# A nanobody against a UspA domain

A tryptophan sits on a loop of the UspA domain-containing protein from Planctomycetaceae, offering a binder its broad indole ring. This study follows a nanobody (VHH) at the site that includes it. All structures and outcomes are computed rather than measured, with each effect judged by comparing predicted interfaces.

Target sequence: MSGQPSSLTVVPIDFSDNTPAVLEQALLLASSPDDIRCIHVLSNQANMSPGTLWGDVDDEKRHKAVKKYFIDHYGEFNVSQNQLEVRIGSPGFVIADYAKEIKAHLIVISSHGRHGLPRLLLGSVTERVIREAHCDVYVLRTQK

Starting nanobody: EVQLVESGGGLVQAGGSLRLSCVASGITLSPEETAWYRQPPGNERDWVATIHFGEPFYADSVKGRFTVSRDNAKNTLYLQMNSLEPEDTATYYCWDHDYNIWGQGTLVTVSS

Numbering runs sequentially along each chain, not by an antibody scheme. At the outset, the binder's CDR2 and framework Trp47 lie against that tryptophan, target Trp54, while CDR1 and CDR3 meet target Ser43, Ser49 and Arg114. Each trial modifies the current lead, initially this starting design.

## Trial 1: S30Y, P31D and W95Q

Together, S30Y, P31D and W95Q are predicted to diminish binding sharply, and the starting design stays. Binder Trp95 originally rests on target Met48 and Ser49, Pro31 on target Tyr69 and Arg114, and Ser30 grazes that arginine. The variant cannot be placed reliably on the target, so there are no new contacts to explain the loss.

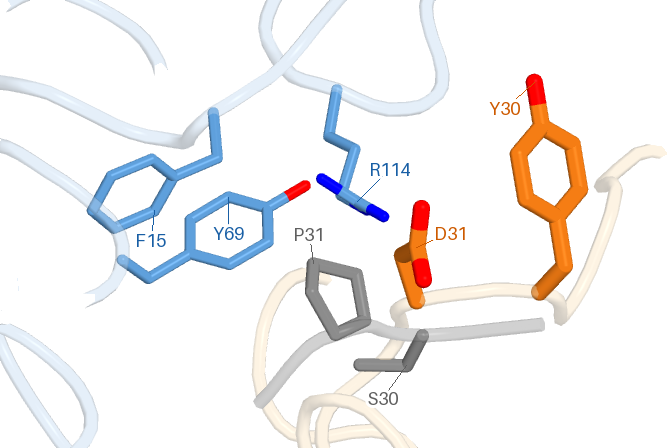
P31D and S30Y, with old side chains gray, new ones orange, and target Phe15, Tyr69 and Arg114 blue. In every panel, a dashed line is a polar contact in that particular model; the text counts only contacts that most of the models share.

## Trial 2: Y99P and N100R

The CDR3 swaps Y99P and N100R come out ahead in the prediction and are carried forward. Binder Pro99 keeps the tyrosine's contact with target His115. Where Asn100 had no stable partner, the longer Arg100 donates hydrogen bonds to the target backbone at Asn47 and Met48. Either these bonds or a loop stiffened by proline could account for the gain.

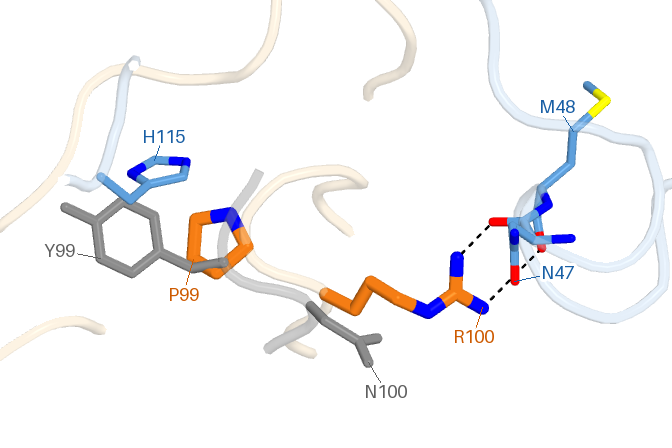
N100R and Y99P with target Asn47, Met48 and His115.

## Trial 3: F53L and G54L

F53L with G54L is computed to be strongly unfavorable and is dropped. Binder Phe53 fills a largely hydrophobic pocket of target Phe15, His40, Leu42, Ala65, Val66 and Tyr69, whereas leucine reaches only Ala65 and Val66. Binder Leu54 leans on target Tyr69, and the nanobody shifts, breaking hydrogen bonds from its Tyr37. An underfilled pocket, new bulk beside it, or both may be responsible.

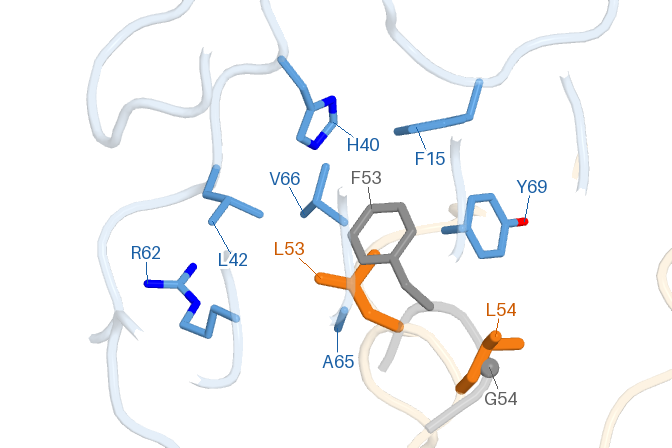
F53L and G54L with target Phe15, Leu42, Ala65, Val66 and Tyr69.

## Trial 4: P31I and D98W

P31I and D98W leave predicted binding about the same and are not kept. Binder Ile31 retains proline's contact with target Tyr69 and adds Arg114. Binder Trp98 gives up aspartate's salt bridge to that arginine but lies against target His115 and hydrogen-bonds to it. Gains and losses may cancel.

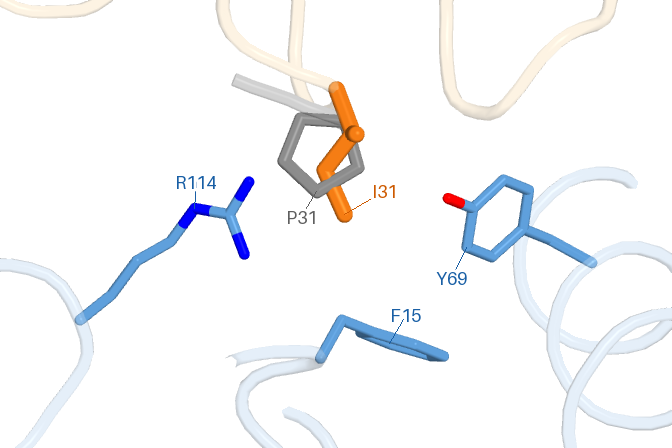
P31I with target Phe15, Tyr69 and Arg114.

## Trial 5: P31V, F57Y and R100D

The combination of P31V, F57Y and R100D underperforms in silico and is set aside. Binder Val31 gains contact with target Phe15, but Tyr57 loses phenylalanine's contact with target Lys61. Binder Asp100, short and unable to donate side-chain hydrogen bonds, lets go of the target backbone. The losses appear to outweigh the added packing.

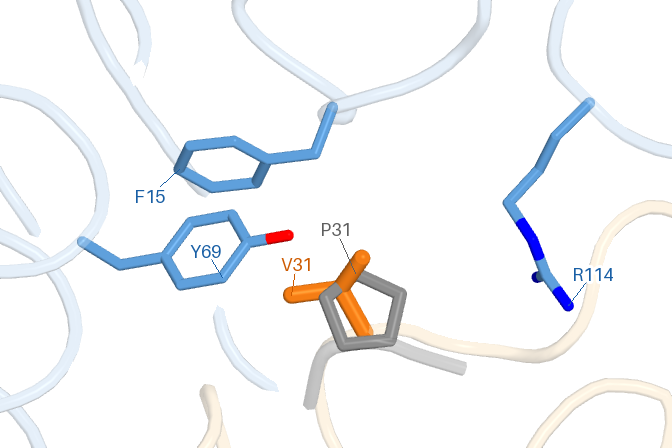
P31V beside target Phe15, Tyr69 and Arg114.

## Trial 6: E33M and H52I

E33M and H52I are expected to enhance affinity, and both enter the current lead. Binder Met33 exchanges glutamate's hydrogen bonds to target Ser49 for packing against Met48. Binder Ile52 gives up histidine's bond to the backbone of target Arg62, but stays against that residue and adds Val57. Nonpolar contact seems to serve this patch better than the polar bonds it replaces.

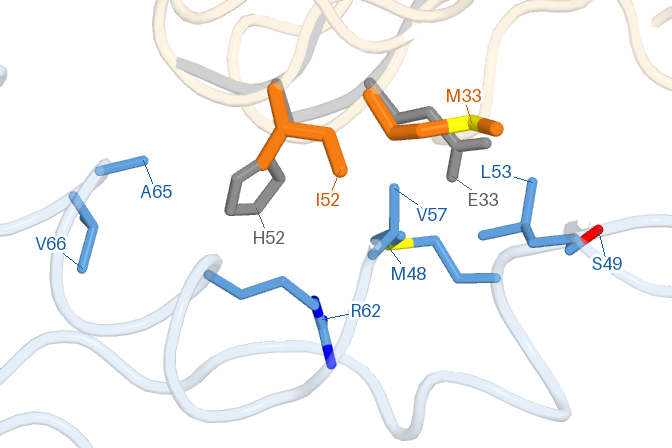
H52I and E33M with target Met48, Ser49, Val57 and Arg62.

## Trial 7: P31D and R100T

With P31D and R100T the prediction is essentially level, so the current lead stands. Binder Asp31 adds a hydrogen bond to target Tyr69, while Thr100 loses arginine's bond to the backbone of target Asn47. Since Asp31 is tolerated here, S30Y or W95Q becomes the likelier cause of the loss in trial 1.

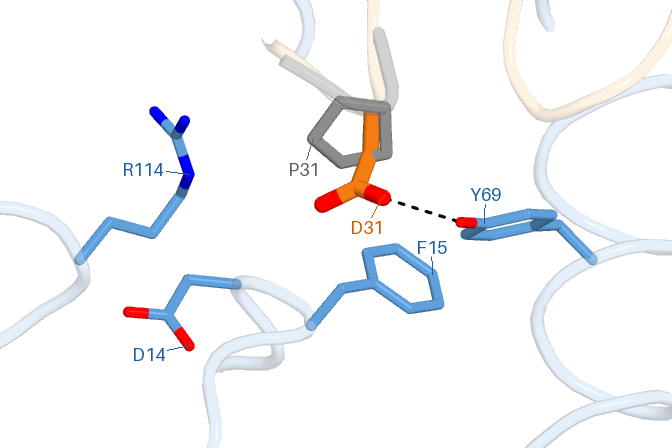
P31D with target Asp14, Phe15, Tyr69 and Arg114.

## Trial 8: E32W and I52V

E32W and I52V fall far behind in the prediction and are discarded. Binder Glu32 hydrogen-bonds to target Ser43 and forms a salt bridge with Arg62. Tryptophan, bulky and neutral, instead turns to target His40 and Arg114, perhaps because it cannot fit the same space. The shorter binder Val52 also loses target Val57 and only brushes Arg62.

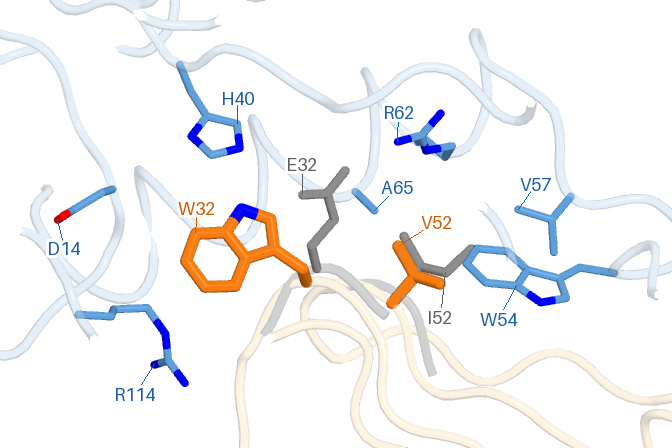
E32W and I52V with target His40, Val57, Arg62 and Arg114.

## Trial 9: P31V, G54D and D96E

P31V, G54D and D96E are predicted to boost binding, and all are adopted. Branched binder Val31 touches target Phe15 as well as Tyr69. Where glycine only skimmed that tyrosine, binder Asp54 rests on it and hydrogen-bonds to target His73, despite the like charge of target Asp72 nearby. Binder Glu96, a methylene longer than the unpartnered aspartate, forms a salt bridge with target Arg114. Any of these may contribute.

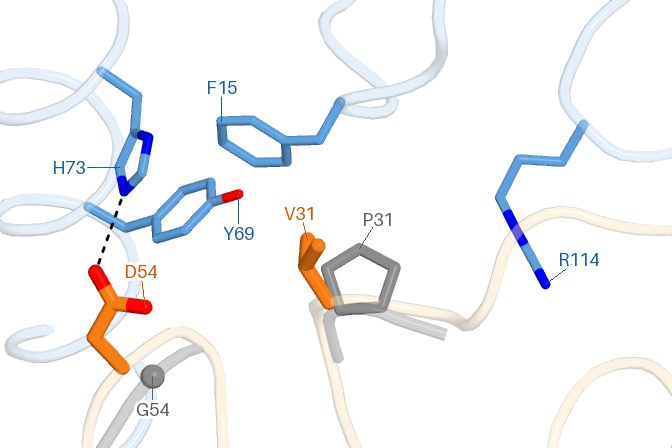
P31V and G54D with target Phe15, Tyr69, His73 and Arg114.

## Trial 10: E32M and I52T

Pairing E32M with I52T is expected to reduce affinity greatly, and neither is kept. Binder Met32 has no carboxylate for target Ser43 or Arg62 and moves to His40. The smaller, more polar binder Thr52 leaves target Val57 and Arg62 for Trp54. As in trial 8, the two positions change together, so their costs cannot be separated.

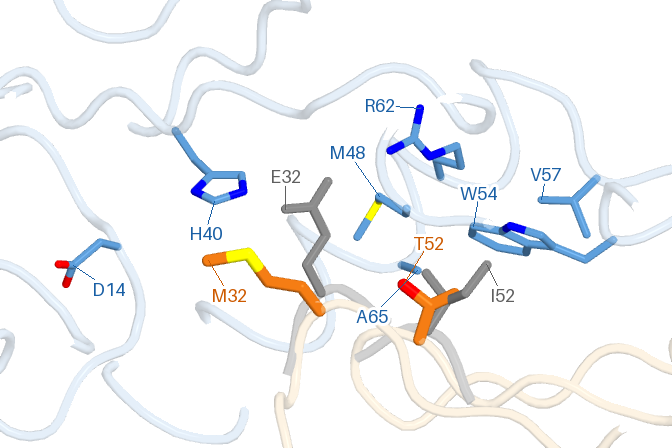
E32M and I52T with target His40, Trp54, Val57 and Arg62.

## Trial 11: F57Y and R100D

F57Y and R100D are computed to be unfavorable, leaving the current lead in place. Binder Tyr57 again keeps target Val57 but loses Lys61. Binder Asp100 hydrogen-bonds to target Ser49, yet lacks arginine's bonds to the backbone there and at Asn47. This suggests that the same pair, rather than P31V, drives the loss in trial 5.

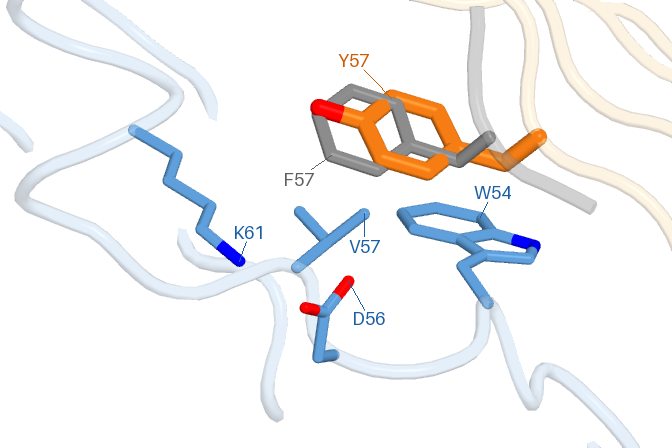
F57Y with target Trp54, Asp56, Val57 and Lys61.

## Trial 12: T28D and E32D

T28D and E32D make little difference in silico and are not retained. Binder Asp28 preserves a backbone hydrogen bond to target Arg114, though it sits near the negative target Asp17. Binder Asp32 loses glutamate's bonds to target Ser43 and Arg62, while binder Ser30 gains one to Arg114. The contacts do not fully explain this tolerance, but a small acid may avoid a penalty that bulkier neutral residues incur.

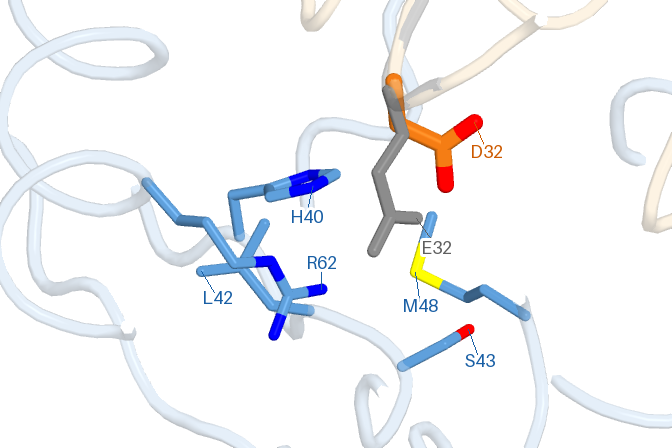
E32D with target Leu42, Ser43, Met48 and Arg62.

## Trial 13: F53W and W95S

The variant carrying F53W and W95S underperforms by a wide margin in silico and is dropped. Binder Trp53 keeps phenylalanine's pocket contacts and adds target His40. Binder Ser95, however, loses tryptophan's packing on target Ser49 and Pro50 and its bond to the Met48 backbone. Removing that indole is the likelier cause, though crowding in the pocket remains possible.

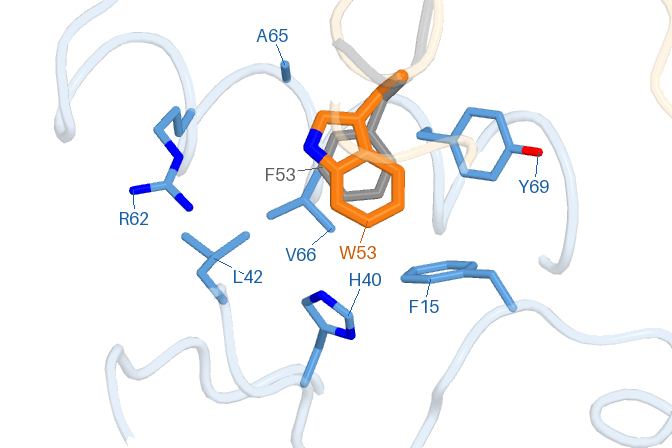
F53W with target Phe15, His40, Leu42, Val66 and Tyr69.

## Trial 14: M33E, F57Y and R100D

M33E, F57Y and R100D come out behind in the prediction, and the current lead holds. The restored binder Glu33 touches target Met48 but lacks methionine's contact with Trp54. Binder Tyr57 again loses target Lys61, and Asp100 finds no lasting partner. Those two swaps are already unfavorable as a pair, so the effect of M33E is unresolved.

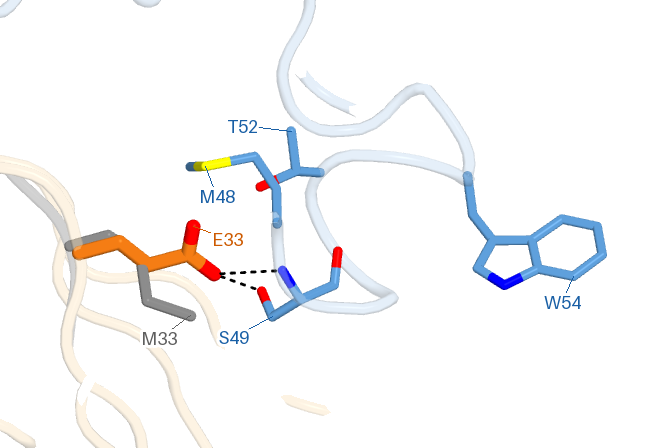
M33E with target Met48, Ser49, Thr52 and Trp54.

## Trial 15: I52F, D54G and R100D

I52F, D54G and R100D are predicted to diminish binding severely and are rejected. Binder Phe52 leaves target Val57 and spreads onto Leu42, Ala65 and Val66, where it may compete with binder Phe53. Binder Gly54 loses target Tyr69 and His73, and binder Asp100 releases the target backbone. Crowding and lost contacts may compound each other.

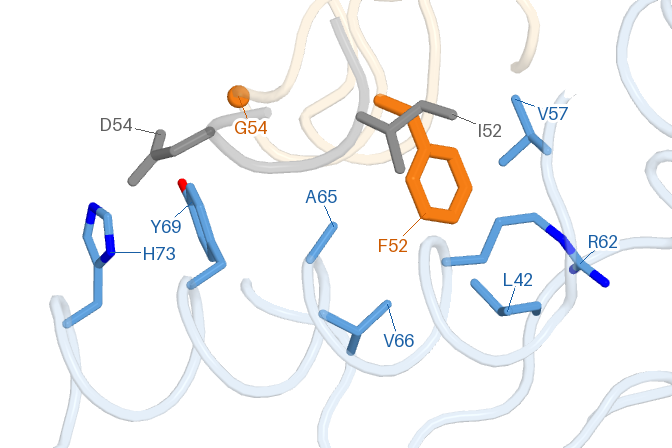
I52F and D54G with target Leu42, Val57, Val66, Tyr69 and His73.

## Trial 16: E32Y and D98Y

E32Y with D98Y is computed to be highly unfavorable and is not carried forward. Binder Tyr32 settles against target His40, as tryptophan and methionine do. Binder Tyr98 still touches target His115 but loses aspartate's hydrogen bonds and its salt bridge to Arg114. Aromatic packing apparently cannot make up for removing both acids.

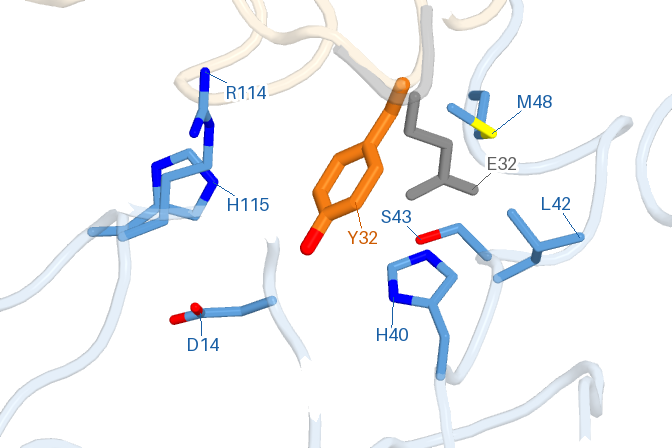
E32Y with target His40, Leu42, Ser43 and Met48.

## Trial 17: I27Q and R100L

I27Q and R100L leave expected affinity about unchanged, and the current lead stays. Binder Gln27 trades isoleucine's contact with target Arg114 for a hydrogen bond to His115, while binder Leu100 makes no lasting contact. Together with trial 7, this suggests that arginine's bonds to the target backbone are dispensable or easily offset.

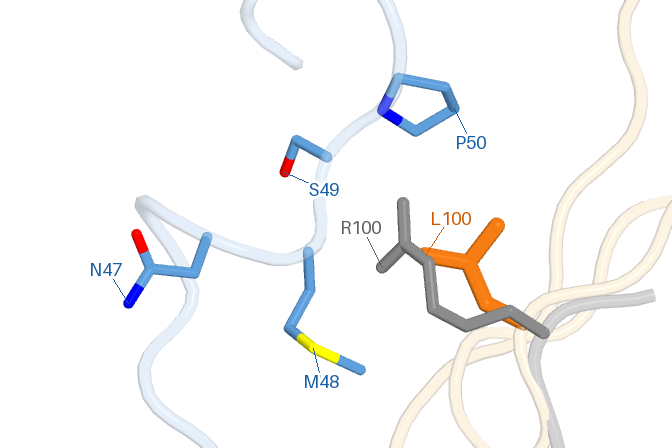
R100L with target Asn47, Met48, Ser49 and Pro50.

## The resulting design

The best design comes from trial 9 and carries P31V, E33M, H52I, G54D, D96E, Y99P and N100R. It far outperforms the start in silico, and its interface is predicted with confidence.

Final nanobody: EVQLVESGGGLVQAGGSLRLSCVASGITLSVEMTAWYRQPPGNERDWVATIIFDEPFYADSVKGRFTVSRDNAKNTLYLQMNSLEPEDTATYYCWEHDPRIWGQGTLVTVSS

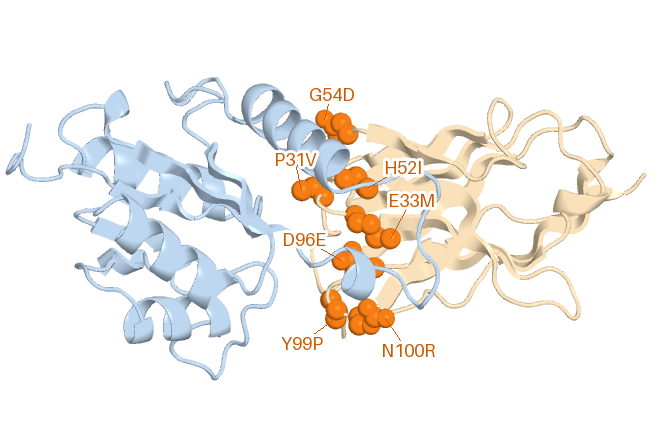
The whole final complex, with the target pale blue, the binder pale orange and side chains that differ from the start as orange spheres.

## What this target wants from a binder

The predictions favor a hydrophobic center flanked by acidic side chains, although every trial combines swaps and single-position preferences remain inferences. At the center, binder Phe53 fills the pocket around target Phe15, Val66 and Tyr69, and binder Trp95 covers the target loop from Met48 to Pro50. Medium-sized nonpolar binder residues, Met33 and Ile52, extend this packing to target Trp54 and Val57.

Around them, the predictions favor binder Glu32 facing target Ser43 and Arg62, binder Glu96 and Asp98 facing target Arg114, and binder Asp54 beside target His73. There is some latitude: designs with Asp32 or Trp98 hold level, binder position 31 accepts proline, valine, isoleucine or aspartate, and position 100 accepts arginine, threonine or leucine.

The changes to avoid in the binder are those that accompany predicted losses: bulky neutral residues at 32, smaller or aromatic replacements for Ile52, leucines at 53 and 54 together, small polar replacements for Trp95, and Tyr57 combined with Asp100.